# Nanobody mutations against a Nocardiaceae RNA 2',3'-cyclic phosphodiesterase

The site on this Nocardiaceae RNA 2',3'-cyclic phosphodiesterase posed a problem of mixed chemistry: its helices and loops placed aliphatic side chains and a tryptophan among arginines and other polar groups, which are costly to strip of water. Every structure and outcome below came from computational prediction, and none was measured.

Target sequence: MVQSVELLLDDAAEAEVRRQWRLLAEAGVHSPASDHRPHVTLGVARQIWPRIEQALGALEFRPVPARLGGLLVFGARNPILVRSVVPSEALLDLHQRVFSVLAPCPGVPANVRPDAWTPHVTLARRVKPQQIGEAVHAVATDRDFPATFVGIRRWDGDRRRDWPVADRDEAR

Starting nanobody: QVQLVESGGGLVQAGGSLRLSCAASGFTISGSFSAWYRQAPGKEREWVAAILGKDGDTKYADSVKGRFTISRDNAKNTVYLQMNSLKPEDTAVYYCYVLKKKDYWGQGTQVTVSA

Predicted complex (target, then binder):
């Protein structure tokens, strides 16, 4: 079971990712279901302690301008197709700040460490090797496109629940 | 003006001890998330120890458990790292991290452990 901290996209960028999910599903590729939400995972742990939850909520957050860039395939037994996020200084700084709070938690994987993190949005999972070319073609009509990260959510993989951790400060 | 000022680093022989201090000014460290990180040449910065919340619950990386002790003195507004039984592998720049409303890093203090 995993606990995660995830960036959420502005409405326009989210709609574009969902459009790409639909294109992949139409091509017979395992894309996320429509009740899932596009996101960028900032950090993962097996367990997040209550006092760490409180510290995450104390992190100052401002919307982060971003660009969603080229396609990547994460090599594993079950290939994953993702949309990369251009790793701007602001995004890398935010990720490092989240990691610094999460680091004491058990089960933090190596690929979310600051020097090992590849920022991305998942487009498809368990892509058969013979489908990779078709999957890329289905969503490669692209130039990089703009996005803004507008909020941070917690995902509780054990209970399948999410809640906001830090949002754009509406009062400021 | 908020600042974190680290002190207590230096050169020490293996088996020796050092006490690092991280004095905060401009805010009260009580109730903060406070931690020590270190970075050895050619390696990623790594978490060493943390002291959490108002009650001061402590956590340690496996590599230092039983040898290092993090503590907080609210009256002196200071976080400490007591490092005992030092090994050459502990050689690094040690950074203080404190989060309350905002997060802050110190500039780092060098610890060098010679054989």
């Amino acid at each position: 079971m995993v606990q995660s901290v995830e960036l959420l996209l502005d409405d326009a960028a989210e709609a574009e990712v969902r459009r790409q999910w639909r294109l992949l599903a139409e091509a017979g590729v395992h894309s996320p279901a429509s009740d899932h939400r596009p996101h960028v995972t900032l950090g993962v742990a097996r367990q997040i302690w209550p006092r760490i939850e409180q510290a995450l909520g104390a992190l100052e957050f401002r919307p982060v301008p971003a660009r969603l860039g080229g396609l990547l395939v994460f090599g594993a037994r079950n290939p994953i197709l993702v949309r990369s996020v251009v790793p701007s200084e602001a995004l890398l700084d935010l990720h490092q700040r989240v990691f610094s709070v999460l680091a004491p938690c058990p089960g933090v994987p190596a690929n979310v460490r600051p020097d090992a993190w590849t920022p991305h949005v998942t487009l498809a999972r368990r892509v058969k090797p013979q489908q990779i070319g078709e999957a890329v073609h289905a969503v490669a009509t692209d130039r990089d496109f703009p996005a803004t990260f507008v909020g941070i959510r917690r995902w509780d993989g054990d209970r399948r629940r999410d809640w906001p951790v830090a949002d754009r400060d509406e009062a400021r | 003006q908020v600042q974190l000022v680290e002190s207590g680093g230096g050169l020490v022989q293996a088996g020796g001890s050092l006490r690092l201090s991280c004095a905060a000014s401009g805010f009260t460290i009580s109730g903060s998330f406070s931690a020590w990180y270190r970075q050895a040449p050619g390696k990623e910065r790594e978490w060493v120890a943390a002291i959490l919340g108002k009650d001061g619950d402590t956590k340690y990386a496996d590599s230092v458990k039983g040898r290092f002790t993090i503590s907080r003195d609210n009256a002196k507004n200071t976080v400490y790292l007591q490092m005992n039984s030092l090994k050459p592998e502990d050689t690094a720049v040690y950074y203080c991290y404190v989060l309350k409303k905002k997060d802050y890093w110190g500039q780092g203090t060098q610890v060098t452990v010679s054989a």

Numbering is sequential along each chain, not by an antibody scheme. Initially, binder Phe33 in CDR1 lay against a nonpolar patch, CDR2 faced target Trp49, Arg51 and Ile52, and CDR3 reached target Leu59, Arg97 and Ser100. Each round mutated the running best and was compared with it.

1. Phe33Trp with Leu52Tyr ranked far worse than the starting design. Binder Phe33 had contacted target Ile52, Ala55, Val101 and Pro104, while binder Leu52 lay against target Arg51 and Ile52. The variant could not be placed reliably. Two larger side chains may have crowded the area, and neither was kept.

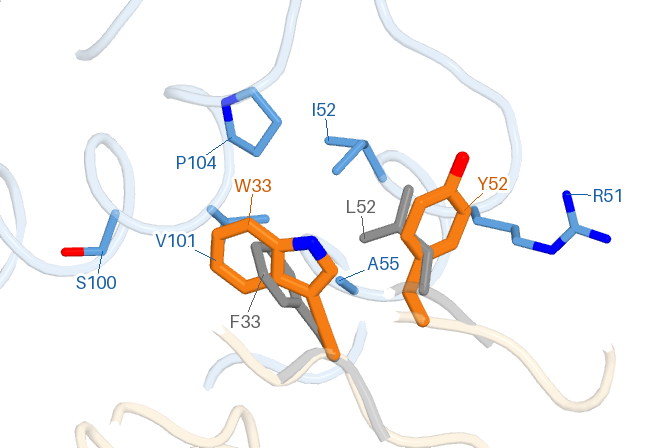
Phe33Trp and Leu52Tyr overlaid on the earlier pose, with old side chains gray, new ones orange and target residues, including Arg51, Ile52 and Pro104, blue. Throughout, dashed lines are the polar contacts of just the one model drawn; a bond that most other predictions lack is treated as absent in the text.

2. Asp57Trp with Asp103Val was predicted to bind far more tightly. The aspartates had formed salt bridges with target Arg51 and Arg97, respectively. Binder Trp57 still lay against Arg51 and added target Trp49, while Val103 stayed against Arg97. Binder Tyr97 gained a hydrogen bond to target Ser100, and binder Lys101 a backbone-to-backbone one with target Glu60. Nonpolar packing plausibly outweighed the lost ion pairs. This became the running best.

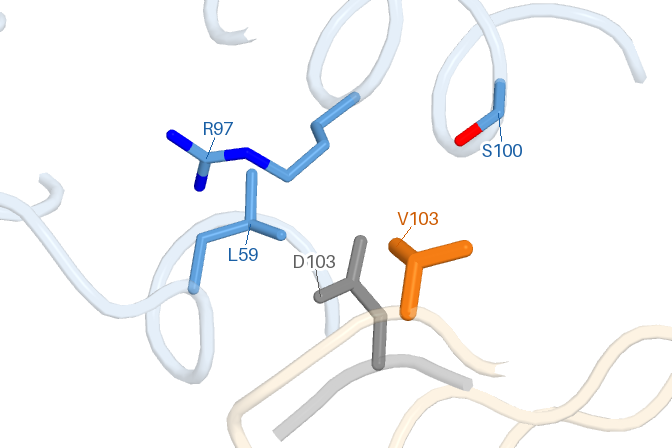
Asp103Val beside target Leu59, Arg97 and Ser100.

3. Leu52Ile with Asp55Ser was much less likely to bind, by the model, and was dropped. Both original residues had met target Arg51, the leucine by packing and the aspartate through a salt bridge. No dependable pose emerged. Losing the charge was one possible cause, and the altered branching of isoleucine another.

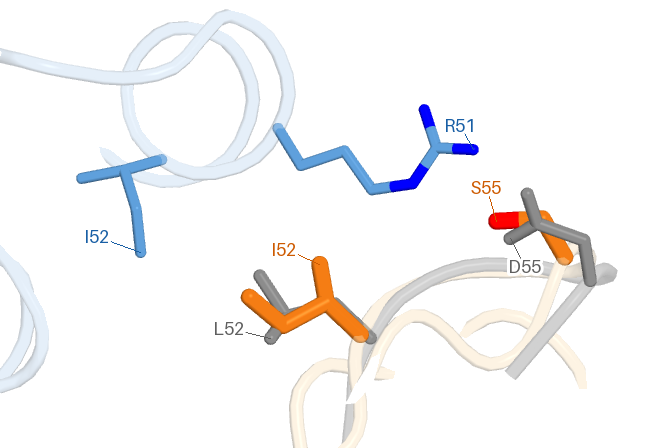
Leu52Ile and Asp55Ser overlaid on the earlier pose, near target Arg51 and Ile52.

4. Phe33Met with Lys59Val ranked better, and both were carried forward. Binder Met33 touched the same target residues as the phenylalanine (Ile52, Ala55, Val101 and Pro104), and binder Val59 replaced lysine against target Trp49. Flexible methionine or uncharged valine may have fitted more comfortably, but the unchanged contacts did not explain the gain.

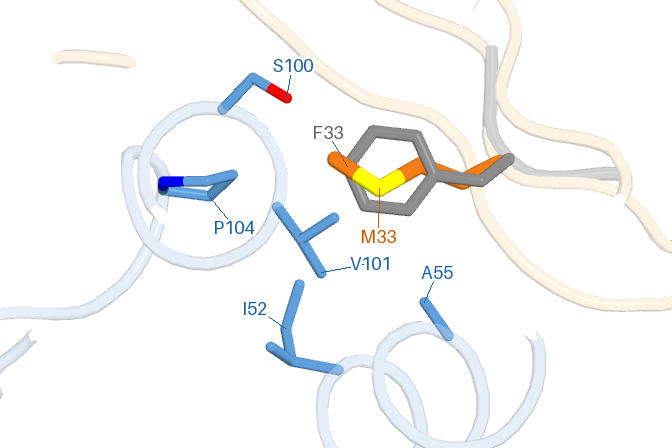
Phe33Met among target Ile52, Ala55, Val101 and Pro104.

5. Leu52Asn with Tyr97Glu was predicted to be deleterious. Binder Asn52 lost the leucine's contacts with target Arg51 and Ile52. Binder Glu97 kept a hydrogen bond to target Ser100 without the ring's packing, and framework Tyr37 let go of that serine. New contacts elsewhere, including binder Trp57 with target Ile52, apparently did not compensate. The running best stood.

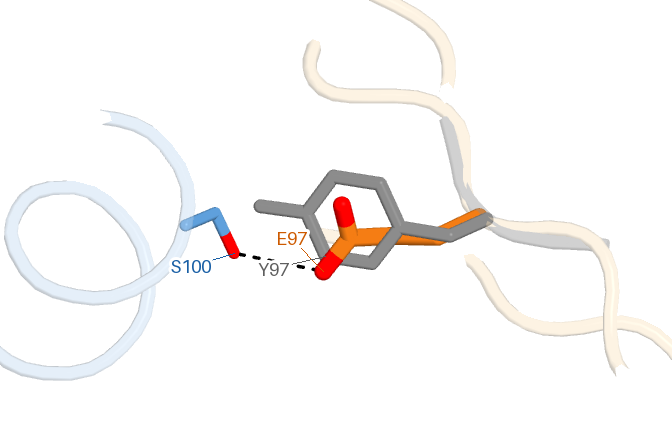
Tyr97Glu near target Ser100, with the old binder overlaid on the new pose.

6. Lys101Arg with Lys102Arg ranked worse and was discarded. Binder Arg101 exchanged the backbone hydrogen bond with target Glu60 for a salt bridge, but also approached the positive target Arg62. Binder position 102 lost its faint contact with Glu60, and binder Leu99 left target Leu59. Repulsion and lost packing may have outweighed the new ion pair.

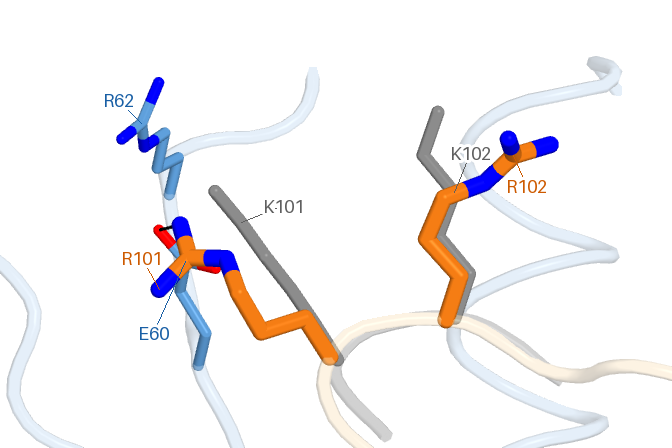
Lys101Arg and Lys102Arg near target Glu60 and Arg62, with the old binder overlaid on the new pose.

7. For Asp55Gly with Val59Lys, the model predicted much weaker binding. The mutations removed the carboxylate paired with target Arg51 and restored a charge beside target Trp49, leaving no trustworthy pose. Earlier designs had docked with binder Lys59, so suspicion fell mainly on the loss of Asp55. Neither mutation was retained.

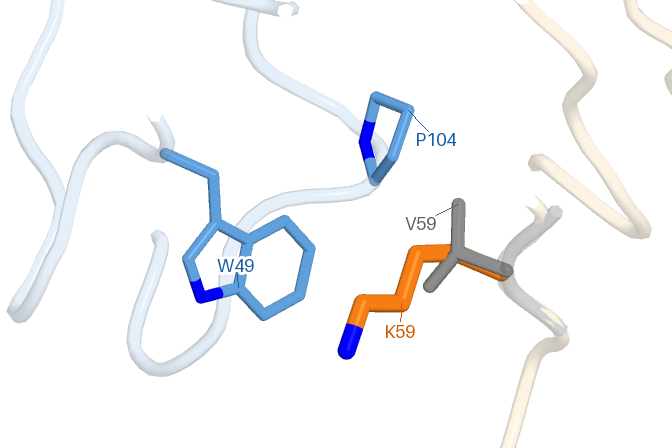
Val59Lys overlaid on the earlier pose, beside target Trp49 and Pro104.

8. Gly56Asp with Tyr97Thr was predicted to be beneficial and gave the new running best. Binder position 56 had no stable target contact before or after, and Thr97 gave up the tyrosine's hold on target Ser100. The pose shifted: framework Tyr37 and Glu44 lost contacts, while binder Val59, Leu99 and Val103 gained target Pro104, Arg97 and Gln96, respectively. The benefit may have come from this reseating.

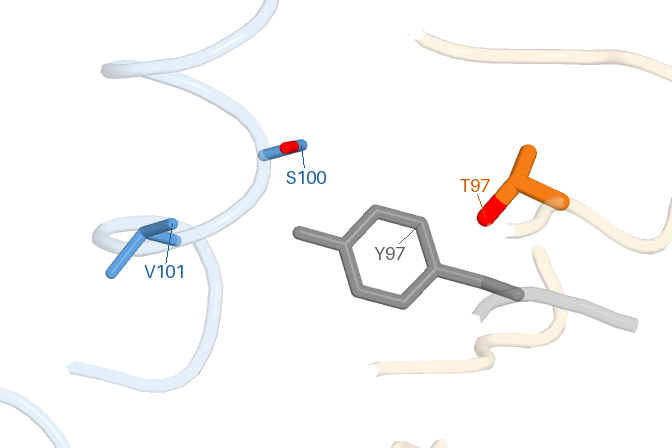
Tyr97Thr near target Ser100 and Val101.

9. Leu52Ser with Lys102Glu ranked far worse and was set aside. Binder Leu52 had only grazed target Arg51, Ile52 and Ala55, and serine made no lasting contact. Binder Lys102 had brushed target Arg97, whereas glutamate sat near the likewise negative target Asp93. Repulsion there, or lost nonpolar bulk in CDR2, could have been responsible.

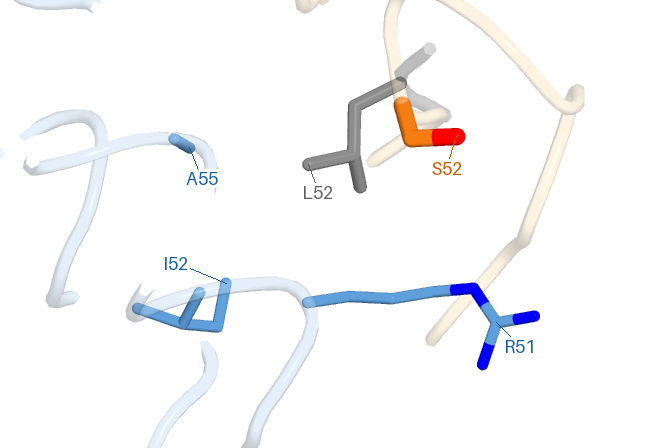
Leu52Ser near target Arg51, Ile52 and Ala55.

10. With Trp57Tyr and Lys102Gly, the nanobody was less likely to bind, by the model. Binder Tyr57 held on to target Arg51 but lost target Trp49, suggesting that the larger indole was better able to span both. Binder Gly102, like the lysine, only skimmed target Arg97, though it may have loosened the loop. The running best was unchanged.

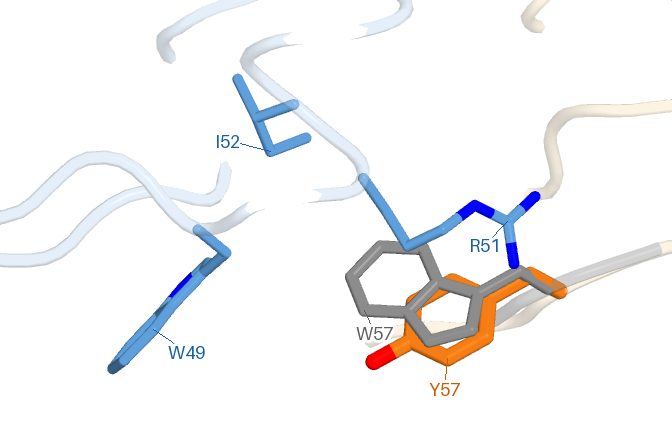
Trp57Tyr beside target Trp49, Arg51 and Ile52.

11. Met33Tyr with Val103Trp was predicted to bind more weakly and was not kept. Binder Met33 had rested on target Ser100, Val101 and Pro104. Tyrosine added target Ile52 and Ala55 and hydrogen-bonded to the backbone of Ser100 and Val101. Binder Trp103 left target Gln96, reached Ser100 and Val101, and hydrogen-bonded to the backbone of target Arg97, while binder Leu99 traded Arg97 for Ala55. The richer contacts did not explain the decline, though two bulky rings may have strained the fit.

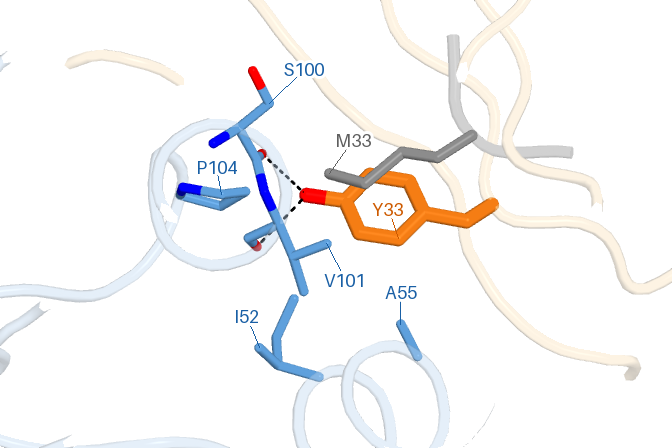
Met33Tyr among target Ile52, Ala55, Ser100, Val101 and Pro104.

12. Leu99Asp with Val103Glu was predicted to be strongly deleterious and was rejected. The leucine had packed against target Leu59 and Arg97, and the valine against target Gln96 and Arg97. Despite that nearby positive charge, the acidic variant found no convincing pose, perhaps because burying two carboxylates cost too much.

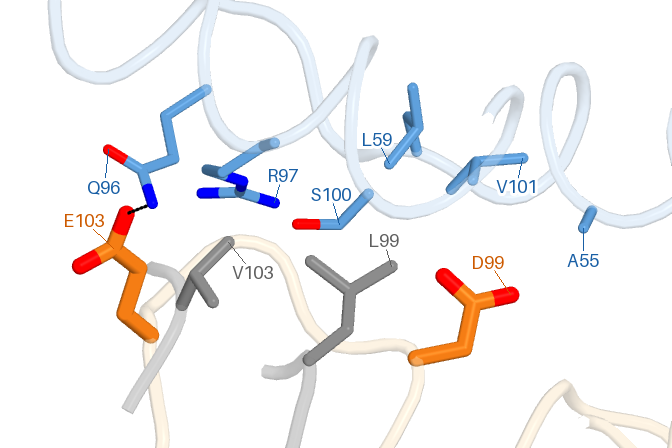
Leu99Asp and Val103Glu with target Leu59, Gln96 and Arg97.

13. Met33Phe with Val103Thr ranked worse, leaving the running best in place. Binder Phe33 kept the methionine's partners and added target Ala55. Binder Thr103 retained target Gln96 and hydrogen-bonded to target Ser100, but lost target Arg97. A hydroxyl may have been a poor substitute for valine's methyl group, although a preference for methionine would also fit round 4.

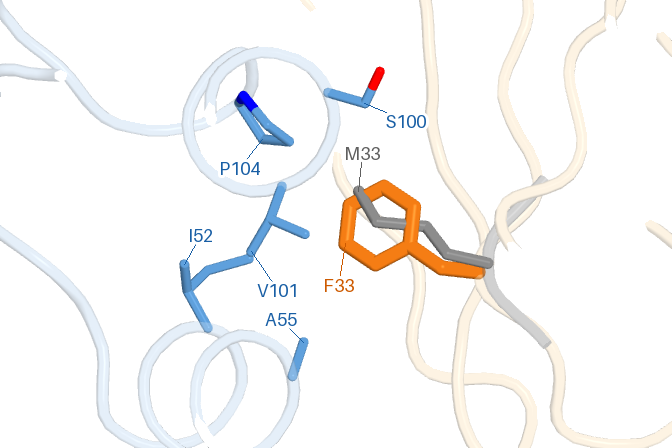
Met33Phe among target Ala55, Ser100, Val101 and Pro104.

14. Asp55Ser with Leu99Gly made binding far less likely, by the model, and neither was adopted. The pair removed both the charge partner of target Arg51 and the side chain lying on target Leu59 and Arg97. With no reliable pose, the two losses could not be weighed separately.

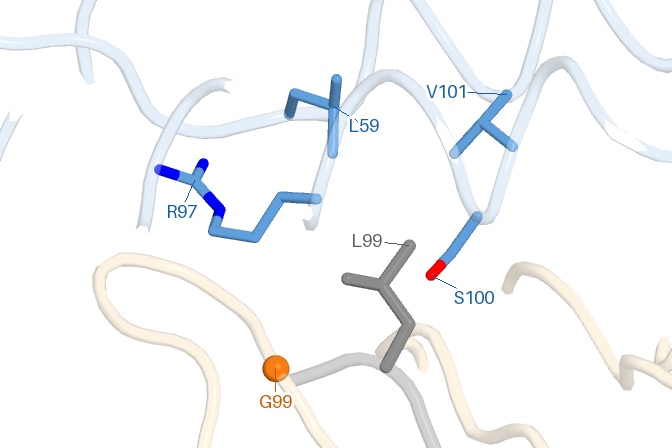
Leu99Gly with target Leu59, Arg97, Ser100 and Val101.

15. Leu52Phe with Leu99Gly ranked far worse and was dropped. A ring replaced the leucine that had lightly touched target Arg51, Ile52 and Ala55, and glycine again removed the packing on target Leu59 and Arg97. The pose was again uncertain, which pointed toward the shared Leu99Gly without isolating it.

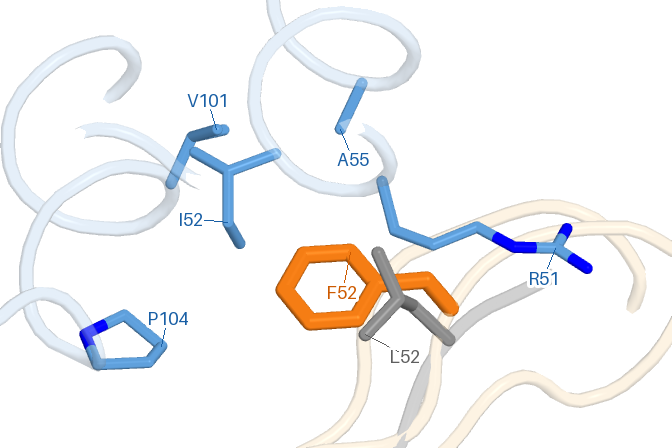
Leu52Phe with target Arg51, Ile52 and Ala55.

16. Leu52Val with Val103Pro was predicted to bind far more weakly and was not carried forward. Binder Val52 made only glancing contact with target Arg51 and Ile52. Binder Pro103 kept target Gln96 and Arg97 and added Ser100, but binder Leu99 lost Arg97. These modest changes hardly explained so large a fall, though proline may have constrained CDR3 unfavorably.

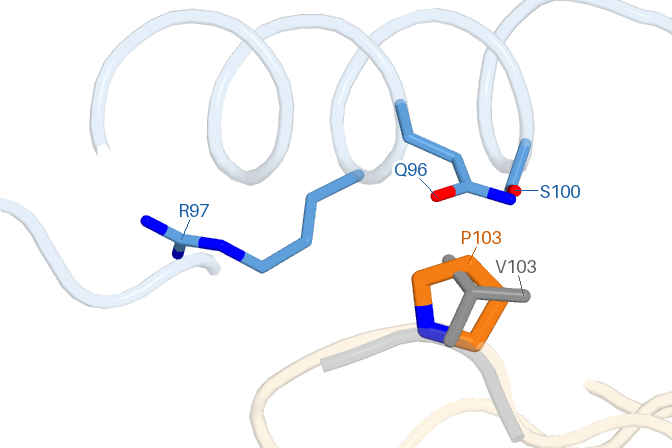
Val103Pro beside target Gln96, Arg97 and Ser100.

The overall best was the round 8 design, carrying Phe33Met, Gly56Asp, Asp57Trp, Lys59Val, Tyr97Thr and Asp103Val. It ranked far better than the start, and its interface was predicted with confidence.

Final nanobody: QVQLVESGGGLVQAGGSLRLSCAASGFTISGSMSAWYRQAPGKEREWVAAILGKDDWTVYADSVKGRFTISRDNAKNTVYLQMNSLKPEDTAVYYCTVLKKKVYWGQGTQVTVSA

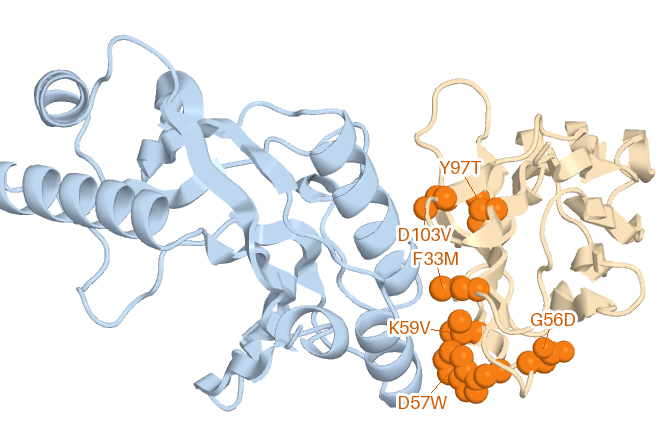
The final complex, with the target pale blue, the binder pale orange and side chains that differ from the start as orange spheres.

The predictions favored a largely nonpolar binder face with a salt bridge from binder Asp55 to target Arg51. Beside it, they favored a broad aromatic, Trp57, spanning target Trp49 and Arg51. Flexible Met33 covered target Ser100, Val101 and Pro104, with binder Trp47 and Val59 also meeting that proline. In CDR3, aliphatic Leu99 and Val103 packed around target Leu59, Gln96 and Arg97, and binder Lys101 added a backbone hydrogen bond to Arg97.

The predictions disfavored every variant that replaced binder Asp55, Leu99 or Leu52, even though that last residue ended with only light contacts. They also went against acids at binder positions 99, 102 and 103, and against tryptophan or tyrosine at 33. Because mutations always came in pairs, these preferences remain inferences. On the whole, the model favored well-fitted nonpolar side chains over added bulk or an acid for every target arginine.